# Side-chain edits in a minibinder against Spaetzle

The starting design is an 89-residue minibinder that lays two helices against the Spaetzle domain of protein spaetzle from Drosophila melanogaster.

Target sequence: FLCRSIRKLVYPKKGLRADDTWQLIVNNDEYKQAIQIEECEGADQPCDFAANFPQSYNPICKQHYTQQTLASIKSDGELDVVQNSFKIPSCCKCA

Starting design: SNLNPAERRAAQKQLALTILKMGMVQHVLNLADAQIAKVTREIAQPGQSGKSEADLRRHKRLLKFIKTQMLEIRAELQAEKEMVEAMLQ

Predicted structure:
């Protein structure tokens, strides 16, 4: 693997929507939303085996994201729970 | 502090974003308090809202759940703010 990563199961209470706005996610004893994520251990650092690359080529590990629909808290009026699409860490790639 | 200029600018941006998020959370807390008070009055005055007492109590429980989760998030943001402030000092 050129970029090390960790896969873990999380119960998020907040996240970024696909439009990069920050929103609150429902997670409590009565309603649990588990998601599997994969995070870079060394985001924006040189890829492993960099010594094997040509001198002018210096790729770095980049965090990639995917979208997942989760129940979130609507706050633009009467408070409620609504579905939203969130930007979730999905993999770590050398580029 | 031991931050170079780029690191200092990044920390200042992080601090500004944290403060913005704290303001958004406080706004939701204020809404939750106001809406809990409204539902509590509606429960005390049967027939005023046109909703059943069961629906009103469910809505109140939802609002209290939202408030509790907001208070936890505010505490997390306060800790983040203090950490970033320490980096900048």
């Amino acid at each position: 693997f050129l970029c090390r990563s960790i896969r873990k199961l999380v119960y998020p209470k907040k996240g970024l929507r696909a439009d990069d706005t920050w929103q609150l996610i429902v997670n409590n004893d009565e309603y649990k939303q588990a998601i599997q994520i994969e995070e870079c251990e060394g985001a924006d650092q040189p890829c492993d085996f960099a010594a094997n690359f040509p001198q002018s080529y210096n790729p770095i590990c980049k965090q990639h994201y995917t979208q997942q629909t989760l129940a979130s808290i609507k706050s633009d009026g009467e408070l409620d729970v609504v579905q939203n699409s969130f930007k979730i860490p999905s993999c770590c790639k050398c580029a | 502090s031991n931050l170079n200029p780029a690191e200092r600018r990044a920390a200042q941006k992080q601090l500004a974003l944290t403060i913005l998020k704290m303001g958004m959370v406080q706004h939701v807390l204020n809404l939750a308090d106001a809406q809990i008070a409204k539902v509590t009055r509606e429960i005390a005055q049967p027939g005023q809202s046109g909703k059943s007492e069961a629906d009103l109590r469910r809505h109140k429980r939802l609002l209290k759940f939202i408030k509790t989760q907001m208070l936890e998030i505010r505490a997390e943001l306060q800790a983040e703010k203090e950490m970033v402030e320490a980096m900048l000092q």

On binder helix 1, K21, M24 and V25 gather around target W22, while V28 and L31 meet target L79. Binder Q35 hydrogen-bonds to the backbone of the target loop at G77 and L79. On helix 2, H59, L62, L63 and I66 cover target I73 and E78 to D80, and F65, Q69 and M70 follow the target stretch from L24 to N28. Binder E72 forms a salt bridge with target K13, which binder I73 also touches.

All structures and binding changes here are computed, not measured. Each trial makes one edit to the reference, the best design so far.

## Trial 1: I66→V

Given I66→V, the variant is expected to fall far short of the reference in binding. On helix 2, I66 rests against target I73 and L79. The variant has no reliable pose, but valine is one carbon smaller and may leave this hydrophobic patch underfilled.

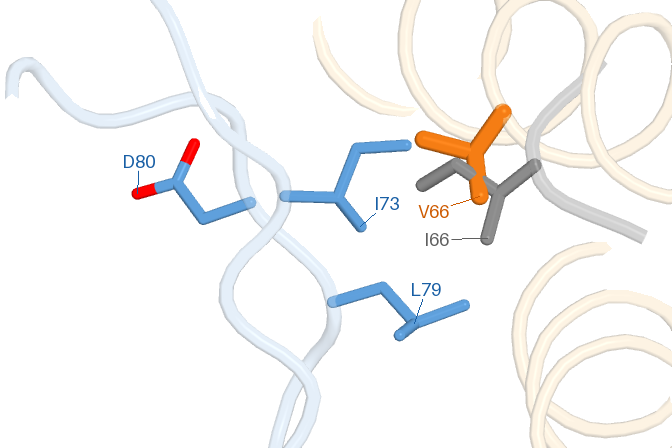
I66→V, with the old side chain in gray, the new one in orange, and target I73, L79 and D80 in blue. Each close-up shows one of several predicted models, with close polar atoms joined by dashes; the description keeps to bonds found in a majority of the models.

## Trial 2: Q35→N

With Q35→N in place, predicted binding is weaker than for the reference. From helix 1, glutamine reaches the backbone of target G77 and L79. Asparagine offers the same amide on a shorter arm and may not span the gap, though its placement is uncertain.

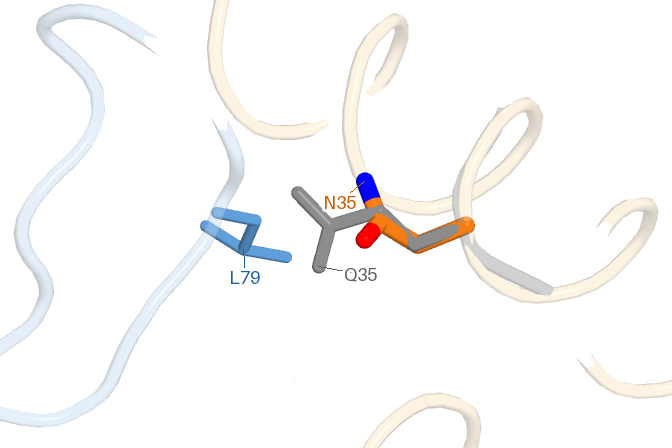
Q35→N beside target L79, with the old binder laid onto the new pose.

## Trial 3: Q35→L

For Q35→L, the predicted outcome is a loss of affinity. The model cannot place this variant with confidence. A leucine side chain cannot reproduce glutamine's hydrogen bonds to the target loop, which is a plausible cost.

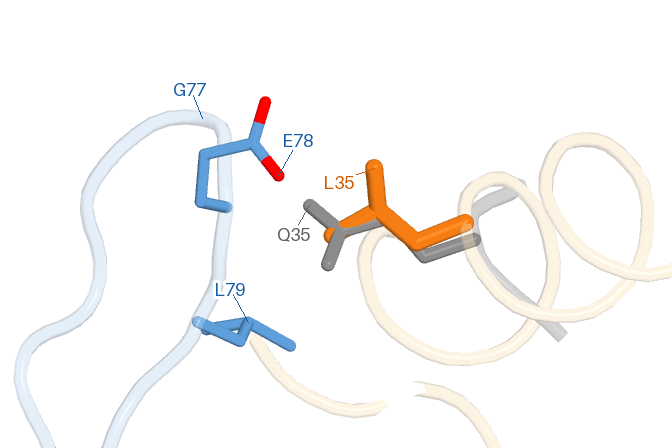
Q35→L with target G77, E78 and L79.

## Trial 4: I66→M

Given I66→M, the variant is expected to bind less well than the reference. Methionine still meets target I73 and L79, and helix 1 gains contacts with target Q23, L24 and S75. However, binder Q35 loses its backbone hydrogen bonds and its contact with target E78, suggesting that the longer side chain shifts how the binder sits.

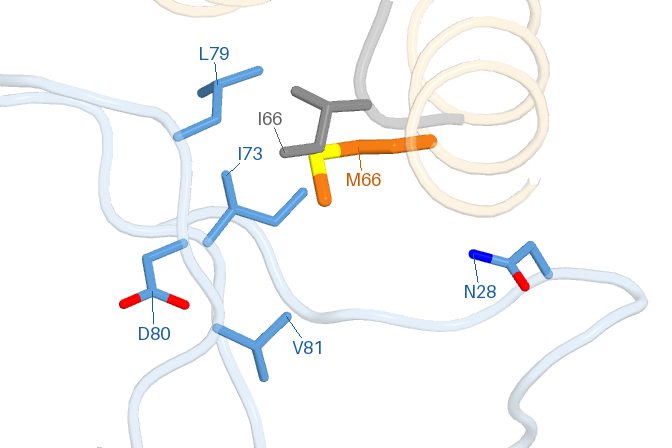
I66→M among target N28, I73, L79, D80 and V81.

## Trial 5: F65→L

With F65→L in place, modelled binding is about the same as for the reference. On helix 2, phenylalanine lies against target V26 and N28, whereas leucine meets E30 and Y31. Binder R61 gains a hydrogen bond to target Y31, and binder H27 and L31 engage target S75, but Q35 loses its bond to target G77. These exchanges appear to cancel, and F65 stays.

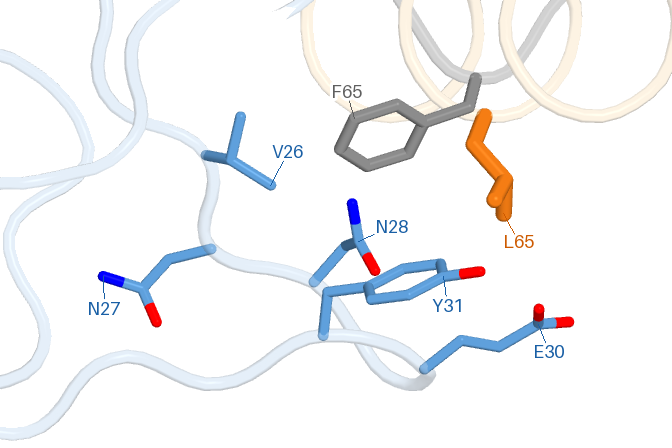
F65→L with target V26, N27, N28, E30 and Y31.

## Trial 6: E76→Y

For E76→Y, the prediction is essentially unchanged affinity. This helix 2 glutamate only grazes target K14, and tyrosine likewise skims K13, consistent with a peripheral position. New contacts from binder K21 to target K14 and binder I66 to target V81 bring no evident benefit, and the edit is not kept.

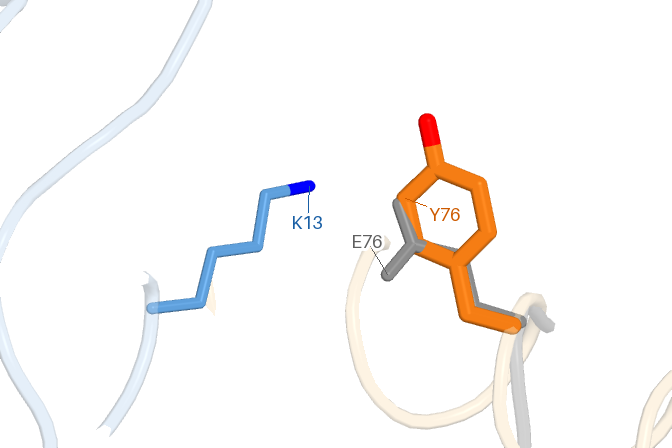
E76→Y near target K13, with the old binder superimposed on the new pose.

## Trial 7: Q35→T

Given Q35→T, binding is expected to fall below that of the reference. Threonine keeps the hydrogen bond to the target L79 backbone but loses the one to G77, along with the packing against E78 and L79. Binder L31 and I66 also leave target L79. Gains at target I73 and S75 apparently do not make up for the reduced coverage.

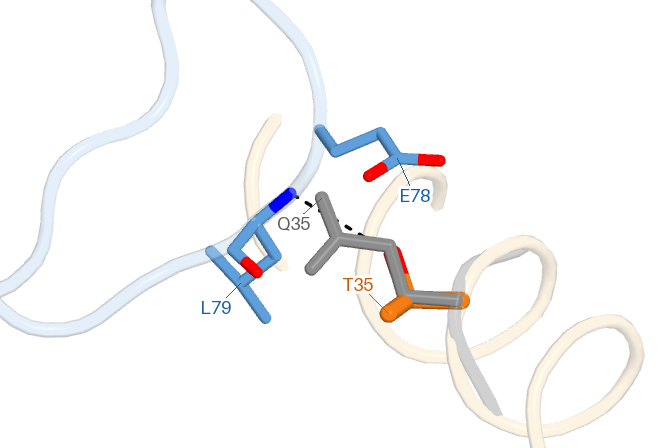
Q35→T beside target E78 and L79, with the old binder laid onto the new pose.

## Trial 8: I66→W

With I66→W in place, computed binding is weaker than for the reference. No dependable pose emerges, but the indole may be too bulky for the space by target I73 and L79. Smaller, longer and bulkier replacements all fare worse, which suggests that isoleucine's shape matters.

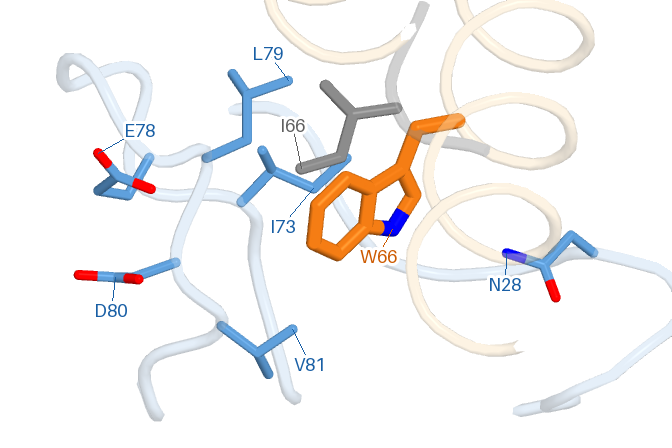
I66→W among target N28, I73 and E78 to V81.

## Trial 9: H59→N

For H59→N, the model predicts lower affinity. On helix 2, histidine lies against target E78 and hydrogen-bonds to it. The variant's contacts are unresolved, though the smaller asparagine may reach that carboxylate less easily.

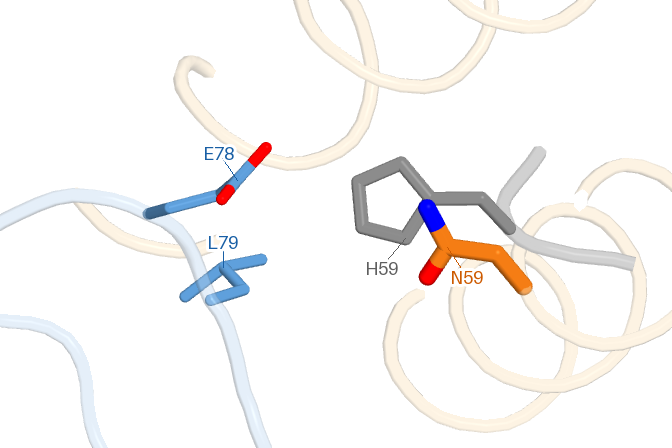
H59→N with target E78 and L79.

## Trial 10: K51→Y

Given K51→Y, the variant is expected to trail the reference in binding. K51, in a binder loop, only brushes target E78, and tyrosine makes no persistent target contact. Losing a positive charge near the glutamate may matter, but the contacts alone do not explain the result.

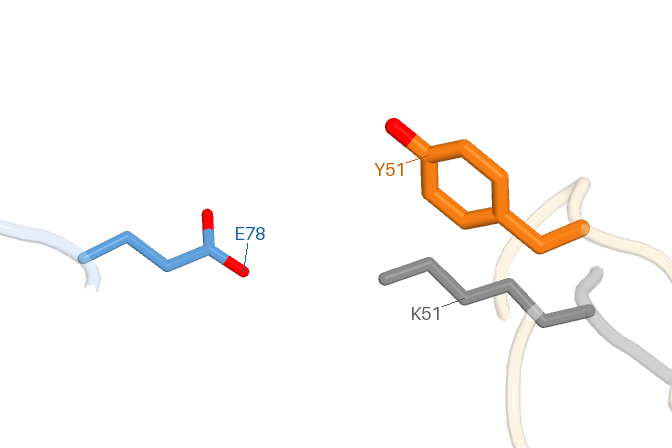
K51→Y with target E78.

## Trial 11: L17→D

With L17→D in place, predicted binding is slightly stronger than for the reference. Neither residue at this helix 1 position touches the target consistently, so the contacts offer no explanation for the small gain. The variant becomes the reference.

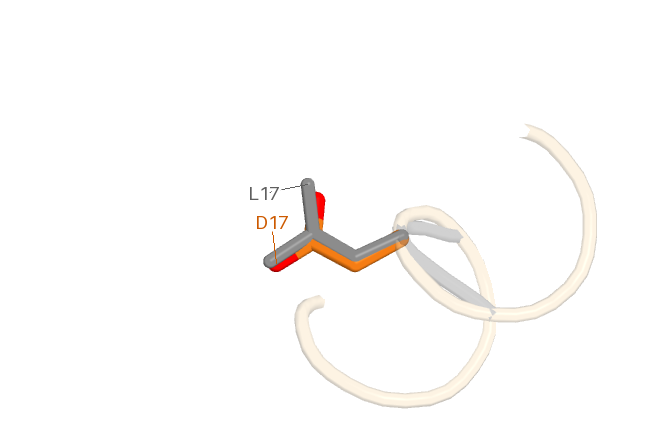
L17→D, with the old binder laid onto the new pose and no target residue close enough to draw.

## Trial 12: H59→R

For H59→R, the predicted outcome is little change in affinity. Arginine replaces histidine's hydrogen bond to target E78 with a salt bridge and also bonds to the L79 backbone, while binder L62 loses contact with target D80. Unlike asparagine, arginine seems an adequate partner for the glutamate, but H59 stays.

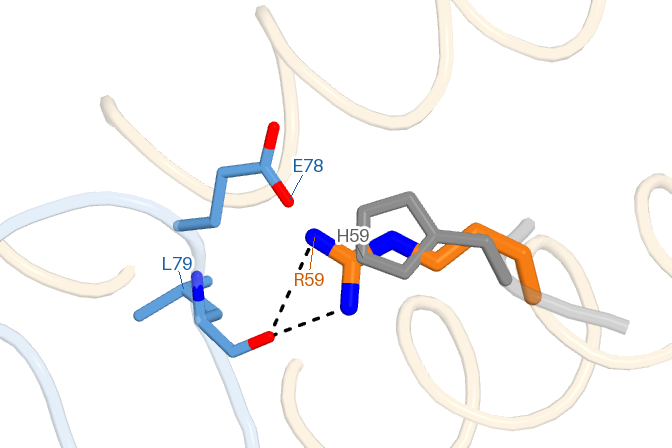
H59→R with target E78 and L79.

## Trial 13: Q35→R

Given Q35→R, the variant is expected to bind far more weakly than the reference. Its pose is too uncertain to assign contacts. Although target E78 offers an opposite charge nearby, arginine may be too long to fit where glutamine meets the loop backbone.

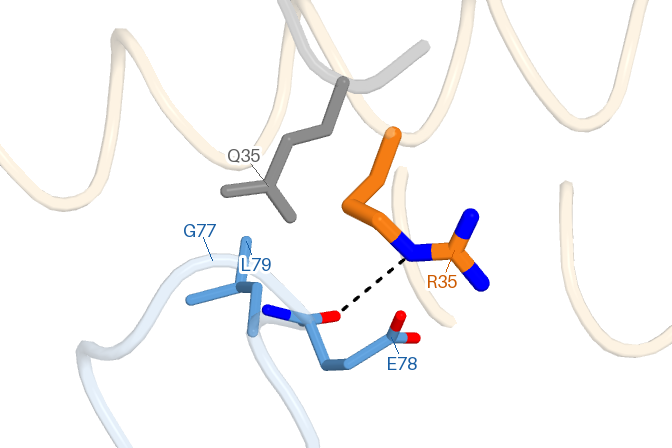
Q35→R with target G77, E78 and L79.

## Trial 14: M24→V

With M24→V in place, modelled binding roughly matches the reference. Both side chains reach target W22 from helix 1, so a smaller hydrophobic group seems sufficient. Binder K21 gains contact with target K14, while binder Q35 stops packing against target E78. M24 is retained.

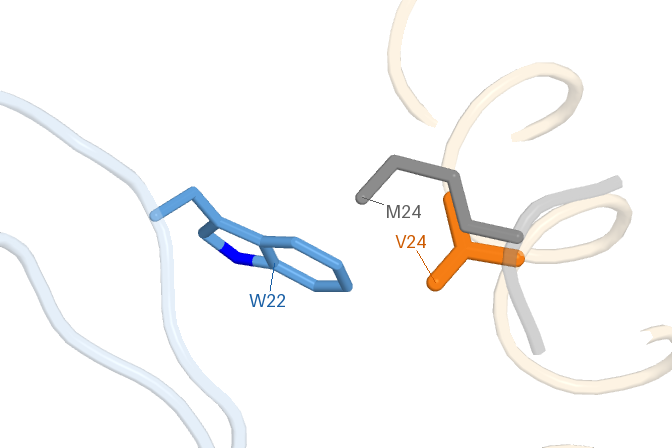
M24→V beside target W22.

## Trial 15: L62→F

For L62→F, the predicted outcome is a gain of affinity. On helix 2, leucine touches target D80 and V81, while phenylalanine settles on V81. Binder H27 and L31 engage target S75, and binder K38 forms a salt bridge with target E78. In exchange, binder H59 leaves E78 and Q35 loses its bond to target G77. The larger ring may cover the hydrophobic strand residue better or help reseat the binder. This variant, which also carries D17, becomes the reference.

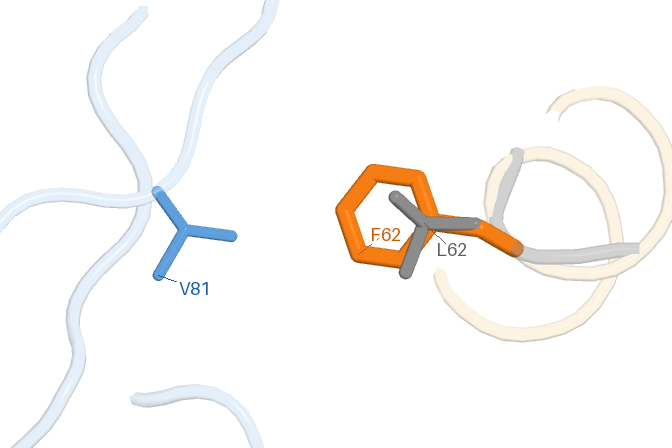
L62→F beside target V81, with the old binder superimposed on the new pose.

## Trial 16: Q35→L

Given Q35→L on the updated reference, binding is again expected to weaken. Here glutamine shows only packing against target E78 and L79, which leucine preserves, so lost hydrogen bonds at this position cannot be assumed. Binder H27 and L31 leave target S75, L31 moves to target D76 and G77, and binder M70 loses target I73. Leucine may therefore disturb the surrounding fit.

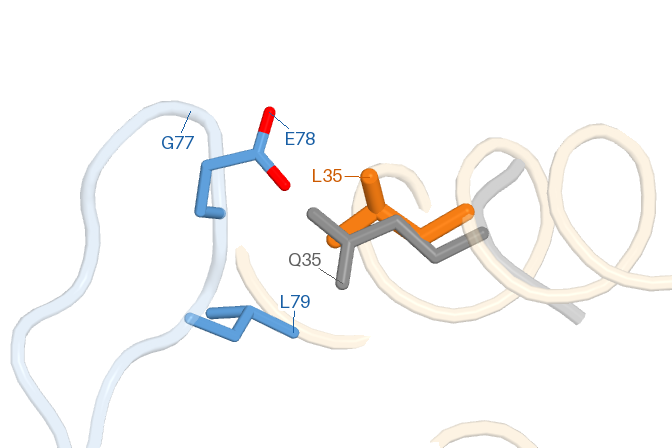
Q35→L with target G77, E78 and L79.

## Trial 17: Q69→Y

With Q69→Y in place, computed binding is weaker than for the reference. From helix 2, both residues hydrogen-bond to the backbone of target I25 and N27. Tyrosine adds packing against target I25, V26 and I73 but lacks glutamine's bond to N28. Among other shifts, binder K38 loses its salt bridge and binder K21 approaches the like-charged target K14. These polar costs may outweigh the added packing.

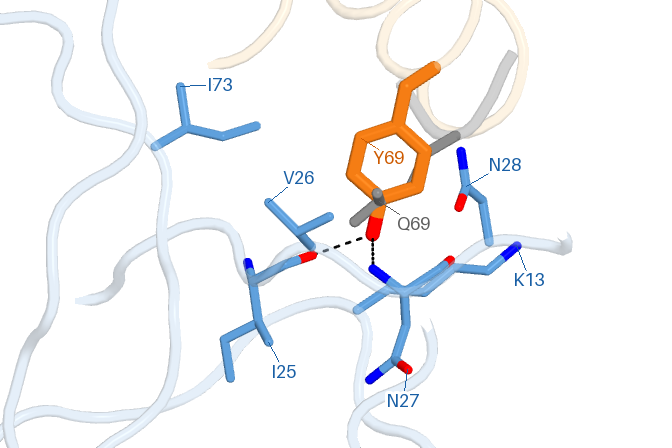
Q69→Y among target K13, I25 to N28, and I73.

## Trial 18: M24→L

For M24→L, the model predicts about the same affinity. Leucine keeps the contact with target W22 and adds target L24, while binder H27 and I73 gain packing against target S75 and W22, respectively. As with valine, the position seems tolerant of hydrophobic shape, and the reference stands.

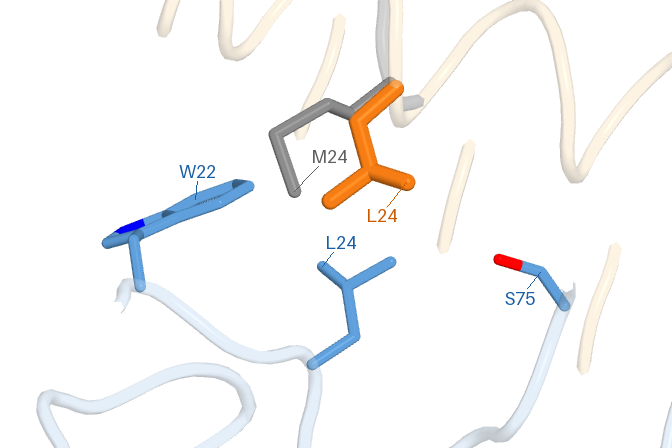
M24→L with target W22, L24 and S75.

## Trial 19: K21→I

Given K21→I, the variant is expected to surpass the reference in binding by a wide margin. On helix 1, isoleucine keeps lysine's contact with target W22 and also packs against K14. Binder D17 now touches and hydrogen-bonds to W22, and binder M24 reaches target L24, although some contacts with target V26, E78 and L79 lapse. A branched hydrophobic side chain probably suits the indole while removing a positive charge near target K14. The edit is kept.

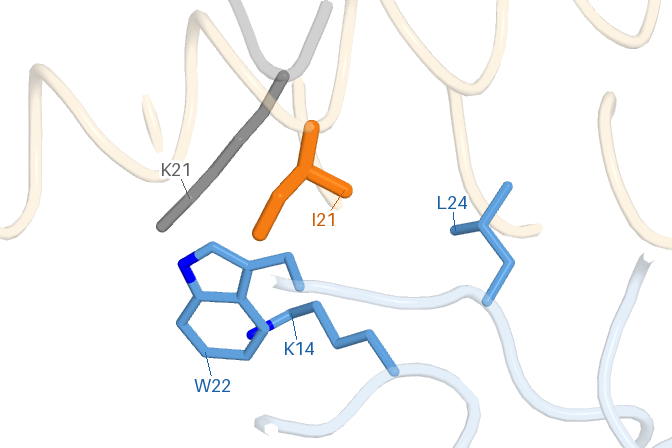
K21→I with target K14, W22 and L24.

## The design with L17→D, K21→I and L62→F

The best design overall carries these three edits. Its predicted binding is far stronger than that of the start, and its interface is modelled with confidence.

Final design: SNLNPAERRAAQKQLADTILIMGMVQHVLNLADAQIAKVTREIAQPGQSGKSEADLRRHKRFLKFIKTQMLEIRAELQAEKEMVEAMLQ

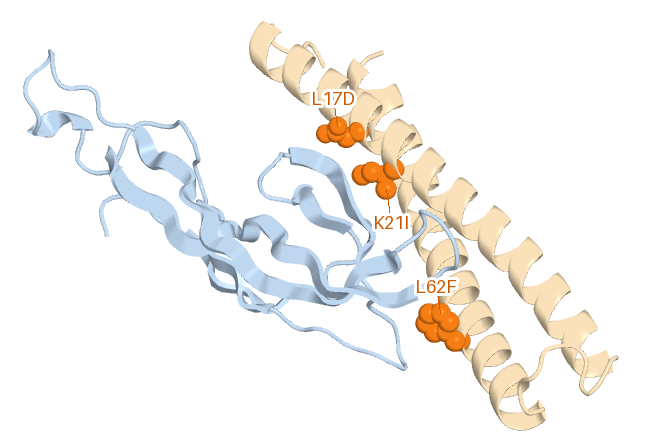
The whole final complex, with the target in pale blue, the binder in pale orange, and the side chains from L17→D, K21→I and L62→F as orange spheres.

## What the target wants from a binder

Around target W22 and L24, the predictions favor a hydrophobic face on helix 1, with isoleucine much preferred to lysine at binder position 21. Position 24 accepts methionine, valine or leucine. Aspartate at 17 helps slightly and bonds to W22 in the final model.

Across target I73, L79 and V81, they favor closely fitted hydrophobic residues: phenylalanine at binder position 62 and isoleucine at 66, alongside the unedited V28, L31, L63 and M70. Position 65 takes phenylalanine or leucine.

Along the target's accessible backbone, they favor glutamine at binder positions 35 and 69, facing target G77 and L79 and target I25 and N27, respectively. Near target E78, histidine or arginine at 59 and lysine at 51 are preferred, although these were compared only before L62→F. Binder E72 and E76 pair with target K13 in the final model, but E72 is untested and position 76 tolerates tyrosine in the starting design.

The predictions argue most strongly against valine at 66 and arginine at 35. They also disfavor methionine or tryptophan at 66, asparagine, threonine or leucine at 35, asparagine at 59, and tyrosine at 51 or 69. Fit and suitable chemistry appear to count for more than added contacts alone.